Q: The target is the reactive intermediate deaminase TdcF: MKREVVRVEPISTWLERWKAPASVVTCAGNMVFVSGLPPFDPATGEIAAGASIERQSELVMEQLKLCLVTAGASLDSVMKCNVFCTSAKHFATFNAVYARYFPKDPPTRIFVCIPEWTGPFDVEIDCIAMV
The starting antibody Fv, numbered sequentially along each chain, is: VH: EVQLVQSGAEVKKPGASVKVSCKASGYDFEYSSMYWVRQAPGQGLEWIGEINVYNRKANFNEKFKSRATLTVDTSTSTAYLELSSLRSEDTAVYYCARAYDDPYWGQGTLVTVSS VL: DIQMTQSPSSLSASVGDRVTITCKASQNIYYSLAWFQQKPGKAPKGLIRSADKLASGVPSRFSGSGSGTDFTLTISSLQPEDFATYYCQQDFTTPRTFGQGTKVEIK

Here is the predicted structure of the unmutated complex.
């Protein structure tokens, strides 16, 4: 297998500062894997601690889009998204934002609520896409 | 109920330093960020900087970067702004506010810099 | 730095009037725009977040609209307690910047 790591700046640098032992994007063949990422504030490179669910959702979706484009993919080529949140009460707000990025024929998805989280944020998404 | 309570008014001479406190209550202080903003008499609002409480990382308006220090004490849920090398034009009301588009501001701290 | 320009800088209105204040950003800030109200001698108070989301406890006569570079705060029926100065603020980039303010006065 020829797994390649794709750096997505500035996110790759921010993830390294956060000390997460993960690559932002990996590719093999025509498959693209995008990491789940905290909602970084693009102005500072810090997690947008205290931001609204709508703002956090927008941030993670914009990061996903940037990662896909950098890897030569697009939102239209996404096969699967995994969505994690801190509470089921965020479902409607997240979906309203998410639908703006997948307006028709959305990819397969799981939406899961977890009881604990390792950082100051409420929403995270990863995906698998093809080129 | 979210509250941000700031320390009292200060009078300082040029060249001195001032440290303004902002005690937070009613929310998860450790999982938040805090803005600091000032307003000179008769003037508009000017962002000084912000601190991410979780990791203590601060970001500053370049105008203040060499003279301002932002810190937090999570055991007392208190944020601090220290501004050094004060000048008369630093006379203003200093506010803390929860970061991003949050409706909660402190009551303000008047800092007067005069000879 | 992103410059925020409000119009008008002041206005006079009567109770019951519809009031519109605009805010223009020097570059695209998407929806990263908040509106604040400040009465004399008081701290600013948040009204609108993310361009059009009403803050908790704010009366429904306040509304926000716009995206990109052009934003509007509307008060549908002005009340006596609404005479104040209004500020827009962007938080899309650092430094976070405010408009110069719009003073709403009684006619």
């Amino acid at each position: 297998m020829k797994r390649e790591v794709v750096r997505v700046e500035p996110i790759s640098t921010w993830l390294e500062r956060w000390k997460a032992p993960a690559s932002v994007v990996t590719c093999a063949g025509n498959m693209v894997f995008v990491s789940g990422l905290p909602p970084f504030d693009p102005a500072t490179g810090e997690i947008a601690a205290g931001a609204s669910i709508e703002r956090q959702s927008e941030l993670v979706m914009e990061q996903l889009k940037l990662c896909l484009v950098t890897a030569g993919a697009s939102l239209d080529s996404v096969m699967k998204c995994n969505v994690f949140c801190t509470s089921a009460k965020h479902f409607a707000t997240f979906n309203a934002v998410y639908a703006r990025y997948f307006p028709k024929d959305p990819p397969t998805r799981i939406f899961v609520c977890i009881p604990e989280w390792t950082g100051p944020f409420d929403v995270e998404i990863d995906c698998i896409a093809m080129v | 109920e979210v509250q941000l309570v700031q320390s009292g008014a200060e009078v300082k001479k040029p060249g001195a330093s001032v440290k303004v406190s902002c005690k937070a209550s009613g929310y998860d202080f450790e999982y938040s960020s805090m803005y600091w903003v000032r307003q000179a008499p008769g003037q508009g609002l000017e962002w000084i900087g912000e601190i991410n409480v979780y990791n203590r990382k601060a970001n500053f308006n370049e105008k203040f970067k060499s003279r301002a220090t932002l810190t937090v004490d999570t055991s007392t849920s208190t944020a601090y702004l220290e501004l050094s090398s004060l000048r008369s034009e630093d006379t203003a009301v200093y506010y803390c506010a929860r970061a991003y588009d949050d409706p909660y501001w402190g009551q303000g701290t008047l800092v007067t810099v005069s000879s | 730095d992103i410059q925020m320009t409000q119009s008008p800088s002041s206005l006079s209105a009567s109770v019951g009037d519809r009031v519109t204040i605009t805010c223009k950003a020097s570059q695209n800030i998407y929806y990263s725009l908040a509106w604040f109200q400040q009465k004399p001698g008081k701290a600013p108070k948040g009204l609108i977040r993310s361009a059009d989301k009403l803050a908790s406890g704010v009366p429904s006569r306040f509304s926000g609209s716009g995206s990109g570079t052009d934003f509007t705060l509307t008060i549908s029926s002005l009340q006596p307690e609404d005479f104040a100065t209004y500020y827009c603020q962007q938080d899309f980039t650092t430094p976070r910047t405010f408009g110069q303010g719009t003073k709403v006065e009684i006619k």

A: Every structure and every effect on binding here is predicted by computation rather than measured.

Q: Light T94 only grazes target A43 and T44. What does light T94L do?

A: The variant ranks higher and becomes the running best. Leucine packs against both residues, probably because its longer nonpolar side chain reaches this loop more easily. Heavy S33 also gains a hydrogen bond to the backbone of target A49, while heavy D101 loses its salt bridge to target R55.

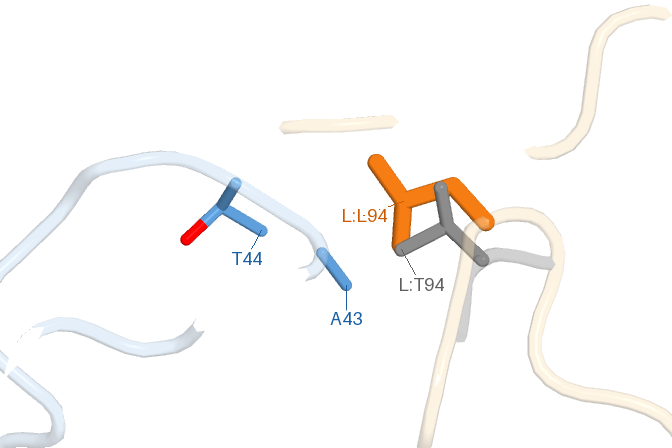
Light T94L beside target A43 and T44, with the old side chain gray, the new one orange and target residues blue. Here and below, any dashes link polar atoms that lie close in one sampled model; the text goes by what most predictions agree on, which may be fewer bonds.

Q: Light D91 forms a salt bridge with target R55. How does light D91L fare?

A: It ranks lower and is dropped. No reliable binding arrangement emerges, but leucine's inability to pair with the arginine's charge is a plausible cause.

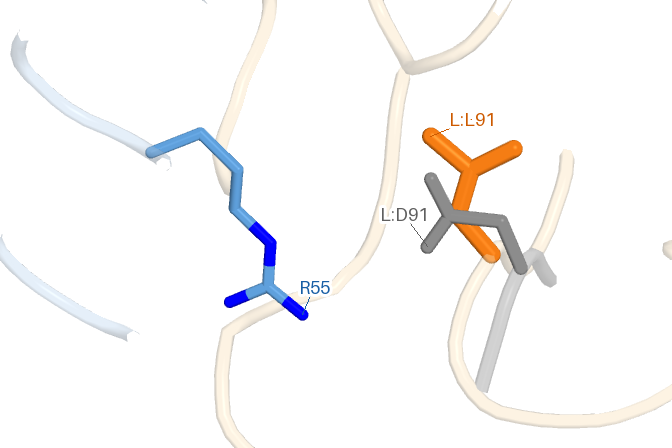
Light D91L beside target R55.

Q: What about heavy Y54W + light T93S? The tyrosine rests on target P120, and the threonine brushes target A43.

A: This pair ranks higher, and both edits are kept. Tryptophan lies against target W18, I47, G119 and P120, while serine still only brushes A43. The broader ring probably covers this largely nonpolar patch better, though neither edit is tested alone.

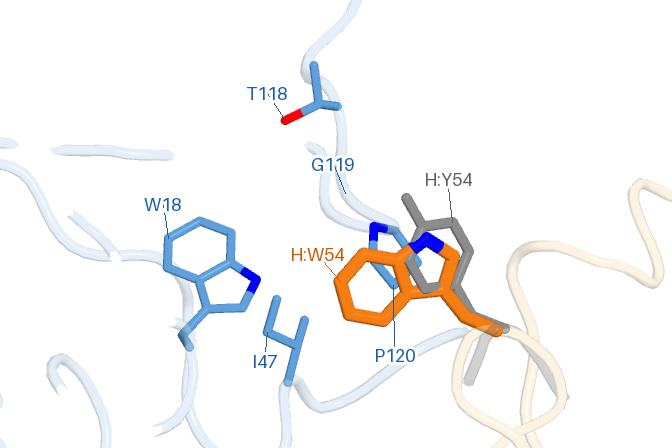
Heavy Y54W among target W18, I47, T118, G119 and P120.

Q: Light S93 skims target A43, and light L94 packs against target A43 and T44. What happens with light S93L + light L94F?

A: The variant ranks far lower, so the running best stands. Its placement on the target is uncertain. Enlarging adjacent side chains may crowd the loop, but either edit could be responsible.

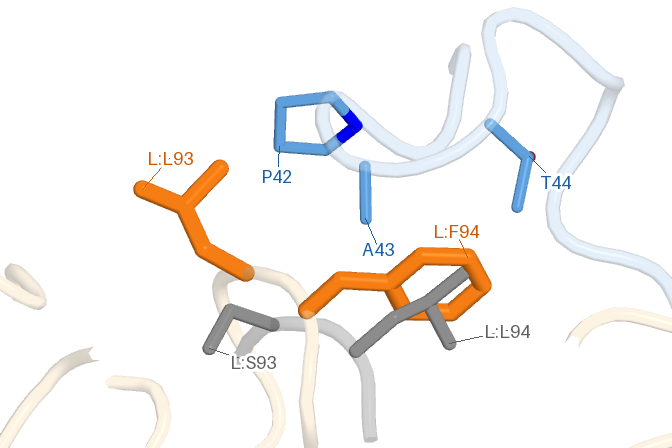
Light S93L + light L94F near target P42, A43 and T44.

Q: And heavy Y31K + light D91L? The tyrosine lies on target G119 and P120, and the aspartate pairs with target R55.

A: It ranks about level and is not adopted. Lysine keeps the P120 contact, and leucine finds no lasting partner. Light S32 gains a hydrogen bond to target R55, and heavy W54 reaches target T118, which may offset the lost salt bridge.

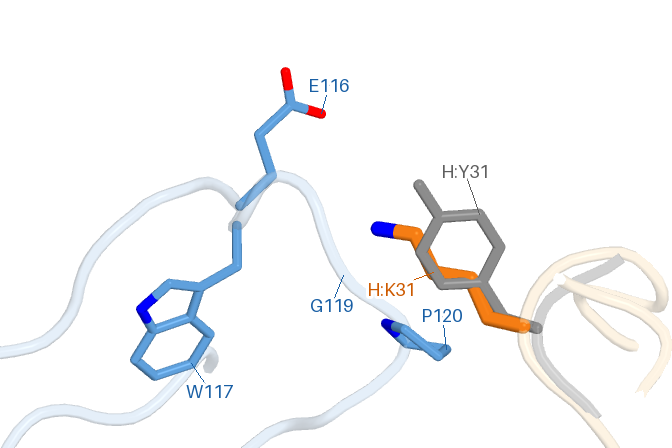
Heavy Y31K near target E116, W117, G119 and P120.

Q: In the running best, light S32 hardly reaches target R55. What comes of light S32N?

A: The ranking is essentially unchanged, and serine stays. Asparagine hydrogen-bonds to R55, and light R49 to target S52. Such bonds may only repay the cost of taking polar groups out of water.

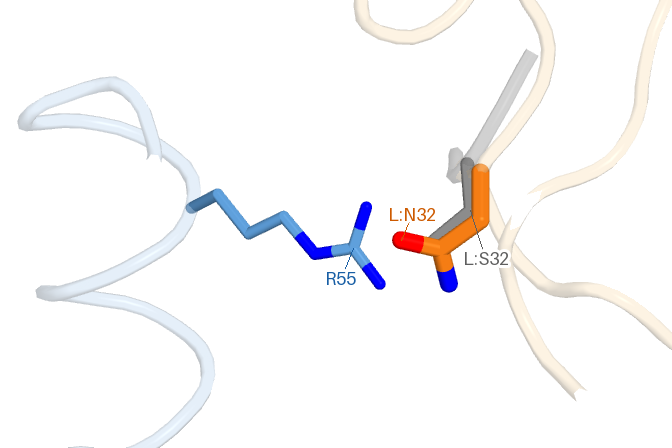
Light S32N beside target R55.

Q: Heavy A99 has no stable contact with the target. How does heavy A99L compare?

A: It ranks far lower and is discarded. There is no dependable model of the complex, so contacts cannot explain the drop. The extra bulk might disturb the loop carrying heavy Y100 and D101.

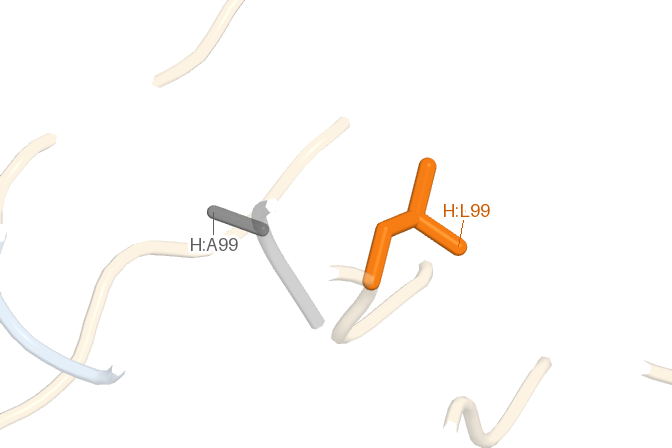
Heavy A99L laid onto the earlier design's pose, with no target residue close enough to draw.

Q: Heavy Y31 sits against target G119 and P120. What does heavy Y31R give?

A: A higher rank, and a new running best. Arginine still packs against P120, hydrogen-bonds to the backbone of G119, and forms a backbone-to-backbone hydrogen bond with target G50. Its reach and hydrogen-bond donors may matter more than charge alone, since lysine brings no gain, although light D91L clouds that comparison.

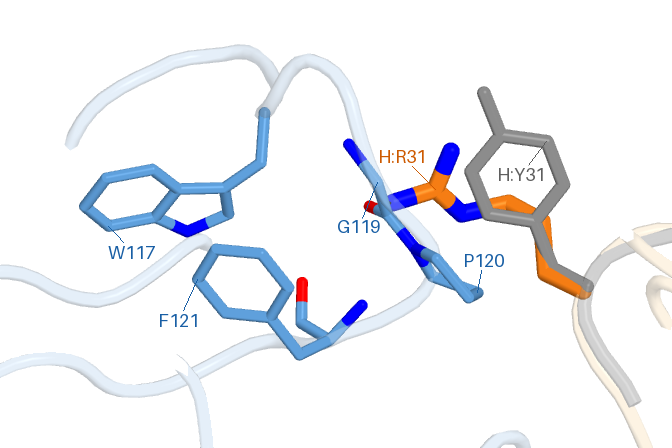
Heavy Y31R near target W117, G119, P120 and F121.

Q: Heavy W54 covers target W18, G119 and P120, while light D91 holds target R55 by a salt bridge and a backbone hydrogen bond. What about heavy W54L + light D91Q?

A: Together they rank far lower, and neither is kept. The prediction does not settle on a bound position. Shrinking the ring to leucine, removing the negative charge, or both could account for it.

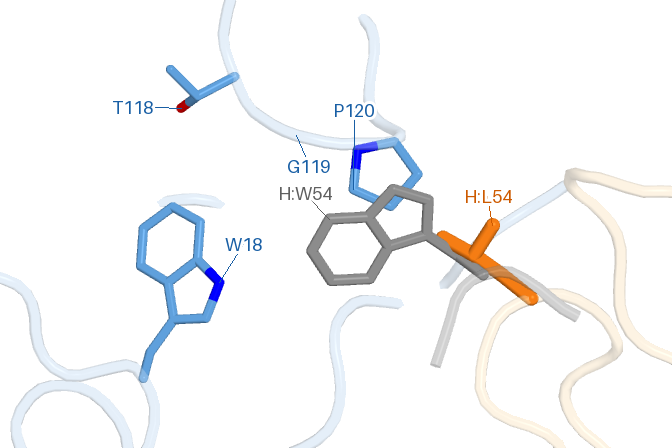
Heavy W54L near target W18, T118, G119 and P120.

Q: Heavy Y100 hydrogen-bonds to target D41 and packs against target D41, A48, A49 and A51. Light S93 grazes target A43. How does heavy Y100K + light S93N do?

A: This variant ranks far lower and is set aside. Lysine forms a salt bridge with D41, keeps A51 and makes a backbone hydrogen bond with target S52, but loses the packing on A48 and A49. Asparagine still grazes A43, and light D91 loses its salt bridge. The new charge pair probably cannot replace the ring's fit, though the edits are not separated.

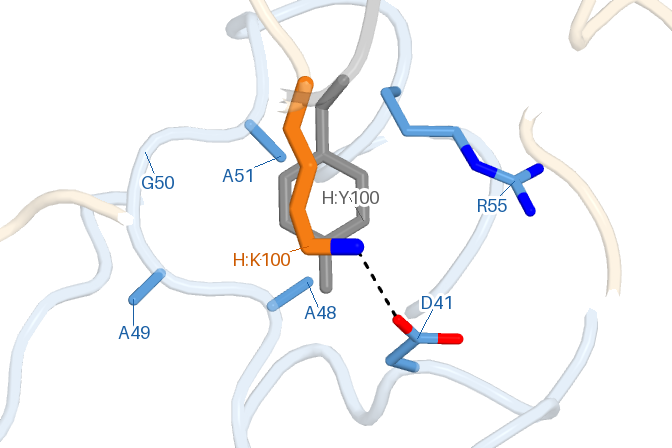
Heavy Y100K among target D41, A48, A49, G50, A51 and R55.

Q: Heavy R31 engages target G50, G119 and P120, and heavy S32 lightly touches target A49 and G50. What follows from heavy R31Q + heavy S32W?

A: The pair ranks far lower, leaving the running best in place. The new contacts cannot be read reliably. Tryptophan may be too large so near the target's backbone, and glutamine may not reproduce arginine's bonding.

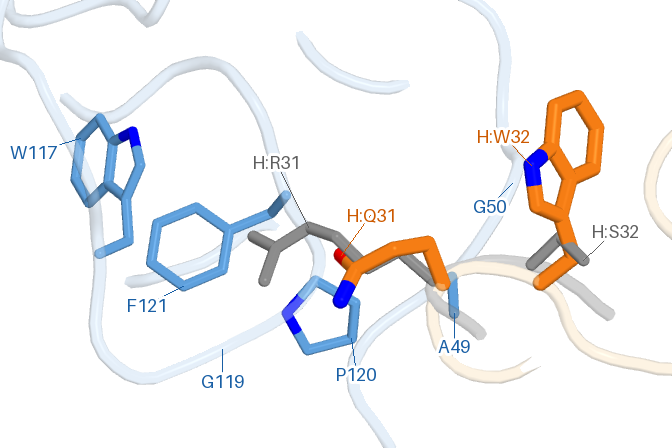
Heavy R31Q + heavy S32W near target A49, G50, G119 and P120.

Q: Light Y31 makes no consistent contact with the target. What is the effect of light Y31F?

A: It ranks about the same and is not carried forward. Phenylalanine makes no consistent contact either, suggesting that the hydroxyl contributes little here.

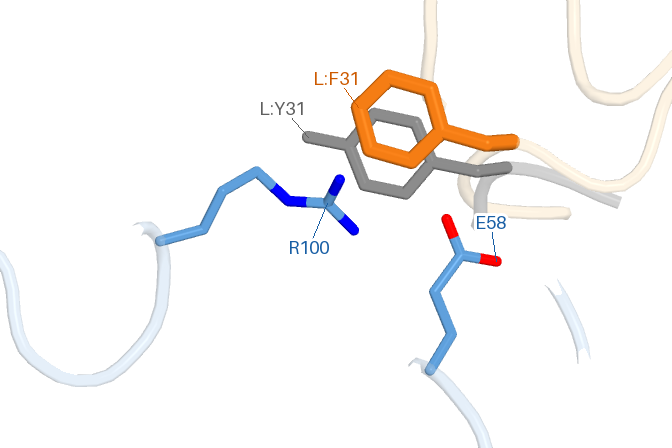
Light Y31F near target E58 and R100.

Q: And light Y31F + light S32Y, which also replaces the serine at the edge of target R55?

A: That combination ranks higher and takes over as the running best. Light Y32 packs against target P42, R55 and L59, and light F31 now meets target E58 and E62. Light S50 gains a hydrogen bond to target R55, though heavy W54 loses target W18 and heavy N52 loses its bond to target I47. Since light Y31F alone changes little, the new tyrosine likely drives the gain by spanning the target's loop and helix, perhaps with help from its neighbor.

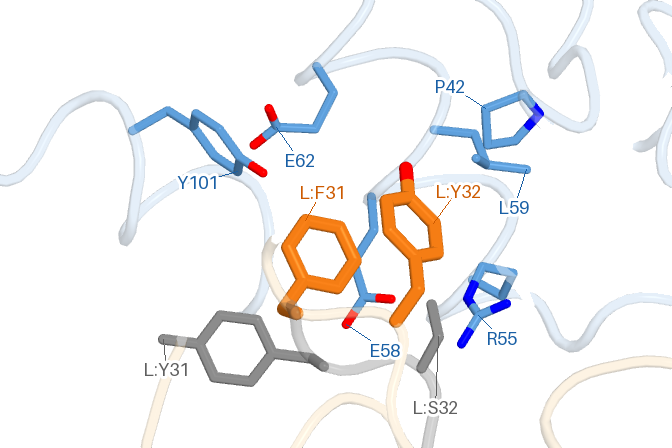
Light Y31F + light S32Y among target P42, R55, E58, L59, E62 and Y101.

Q: Light R96 makes a salt bridge with target D41. Where does light R96T rank?

A: Far lower, so arginine stays. Threonine has no lasting target contact, and hydrogen bonds from heavy D101 to the backbone of target S52 and from light S50 to target R55 disappear. Target D41 probably needs a positive partner, especially with the negative heavy E50 nearby.

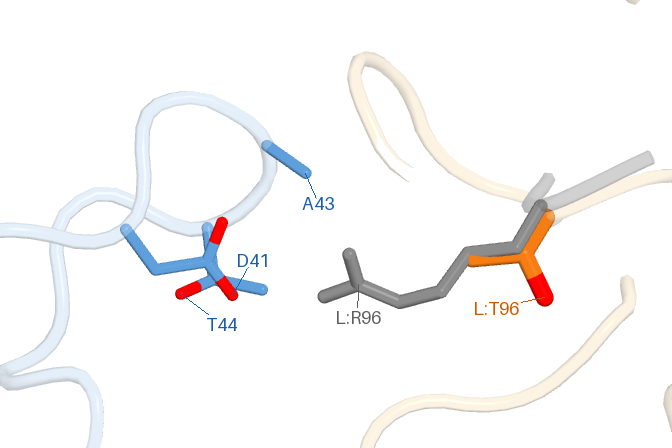
Light R96T near target D41, A43 and T44.

Q: Heavy S33 hydrogen-bonds to the backbone of target A49, and light L94 rests on target A43 and T44. What about heavy S33L + light L94I?

A: The result ranks lower and is not retained. Isoleucine keeps the same partners, but heavy L33 only skims A49, with its hydrogen bonds gone. That makes the loss of the small polar serine the likelier cause, though no variant isolates it.

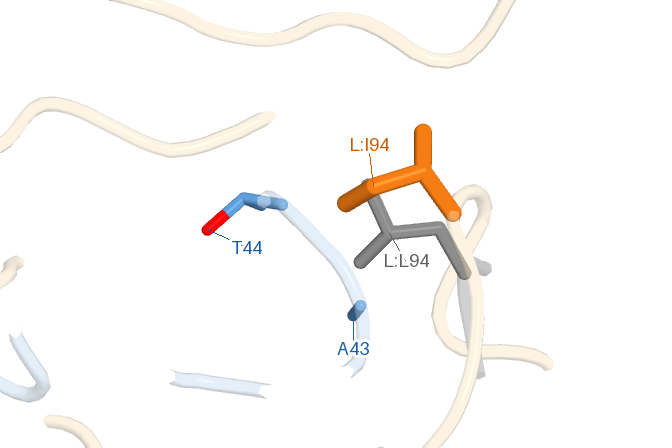
Light L94I beside target A43 and T44.

Q: What does light R96P do in place of the arginine that pairs with target D41?

A: It ranks far lower and is rejected. Proline has no stable target contact, and light L94 loses its packing on target A43. Proline may also distort the loop, but the similar drop with threonine points to the missing salt bridge.

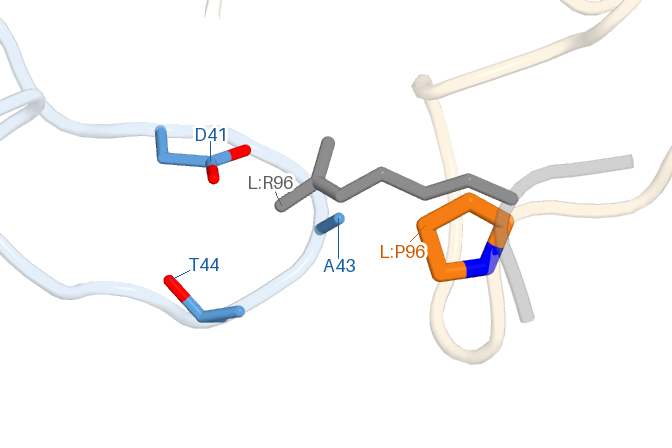
Light R96P near target D41, A43 and T44.

Q: Light Y32 lies on target P42, R55 and L59, and the framework residue light R49 packs against target E54 in a salt bridge. How does light Y32E + light R49Q fare?

A: The running best holds, as this variant ranks far lower. Glutamate forms a salt bridge with R55 but gives up the ring's packing, and glutamine has no steady partner. Light S50 also loses its hydrogen bonds to target R55 and E58. The new charge pairing seems unable to cover these losses, and either edit may contribute.

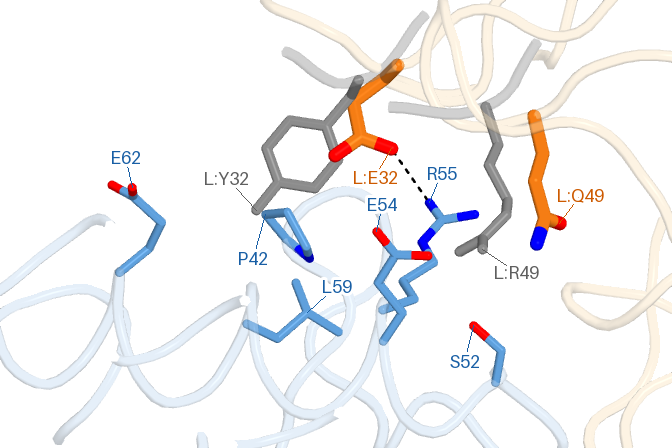
Light Y32E + light R49Q among target P42, S52, E54, R55, L59 and E62.

Q: Which design is best overall?

A: The one carrying heavy Y31R + heavy Y54W + light Y31F + light S32Y + light T93S + light T94L. It ranks far higher than the start, and its interface is predicted with confidence. Its sequence is: VH: EVQLVQSGAEVKKPGASVKVSCKASGYDFERSSMYWVRQAPGQGLEWIGEINVWNRKANFNEKFKSRATLTVDTSTSTAYLELSSLRSEDTAVYYCARAYDDPYWGQGTLVTVSS VL: DIQMTQSPSSLSASVGDRVTITCKASQNIYFYLAWFQQKPGKAPKGLIRSADKLASGVPSRFSGSGSGTDFTLTISSLQPEDFATYYCQQDFSLPRTFGQGTKVEIK

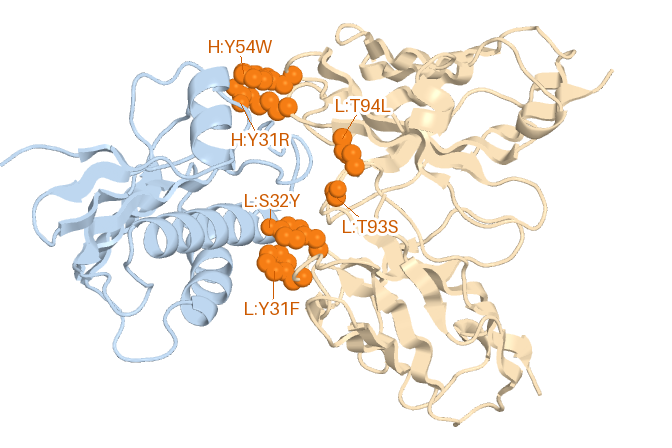
The whole final complex, with the target pale blue, the binder pale orange and side chains that differ from the start as orange spheres.

Q: What does this target want from a binder?

A: Along the target loop from D41 to A51, the predictions favor arginine at light 96 to pair with D41 and leucine at light 94 against A43 and T44. Paired edits also suggest keeping tyrosine at heavy 100 and a small hydrogen-bonding residue at heavy 33.

At target G119 and P120, they favor arginine at heavy 31 and probably a broad aromatic ring at heavy 54. On the helix around target R55, they favor tyrosine at light 32 beside phenylalanine at light 31. Aspartate at light 91 complements target R55, though its value depends on context, and arginine at light 49 complements target E54.

The predictions disfavor bulk at heavy 99, and possibly at heavy 32 or at light 93 and 94 together. Variants that trade a well-packed aromatic ring for a salt bridge also rank far lower, so matching a nearby charge appears to be a poor reason to give up close packing.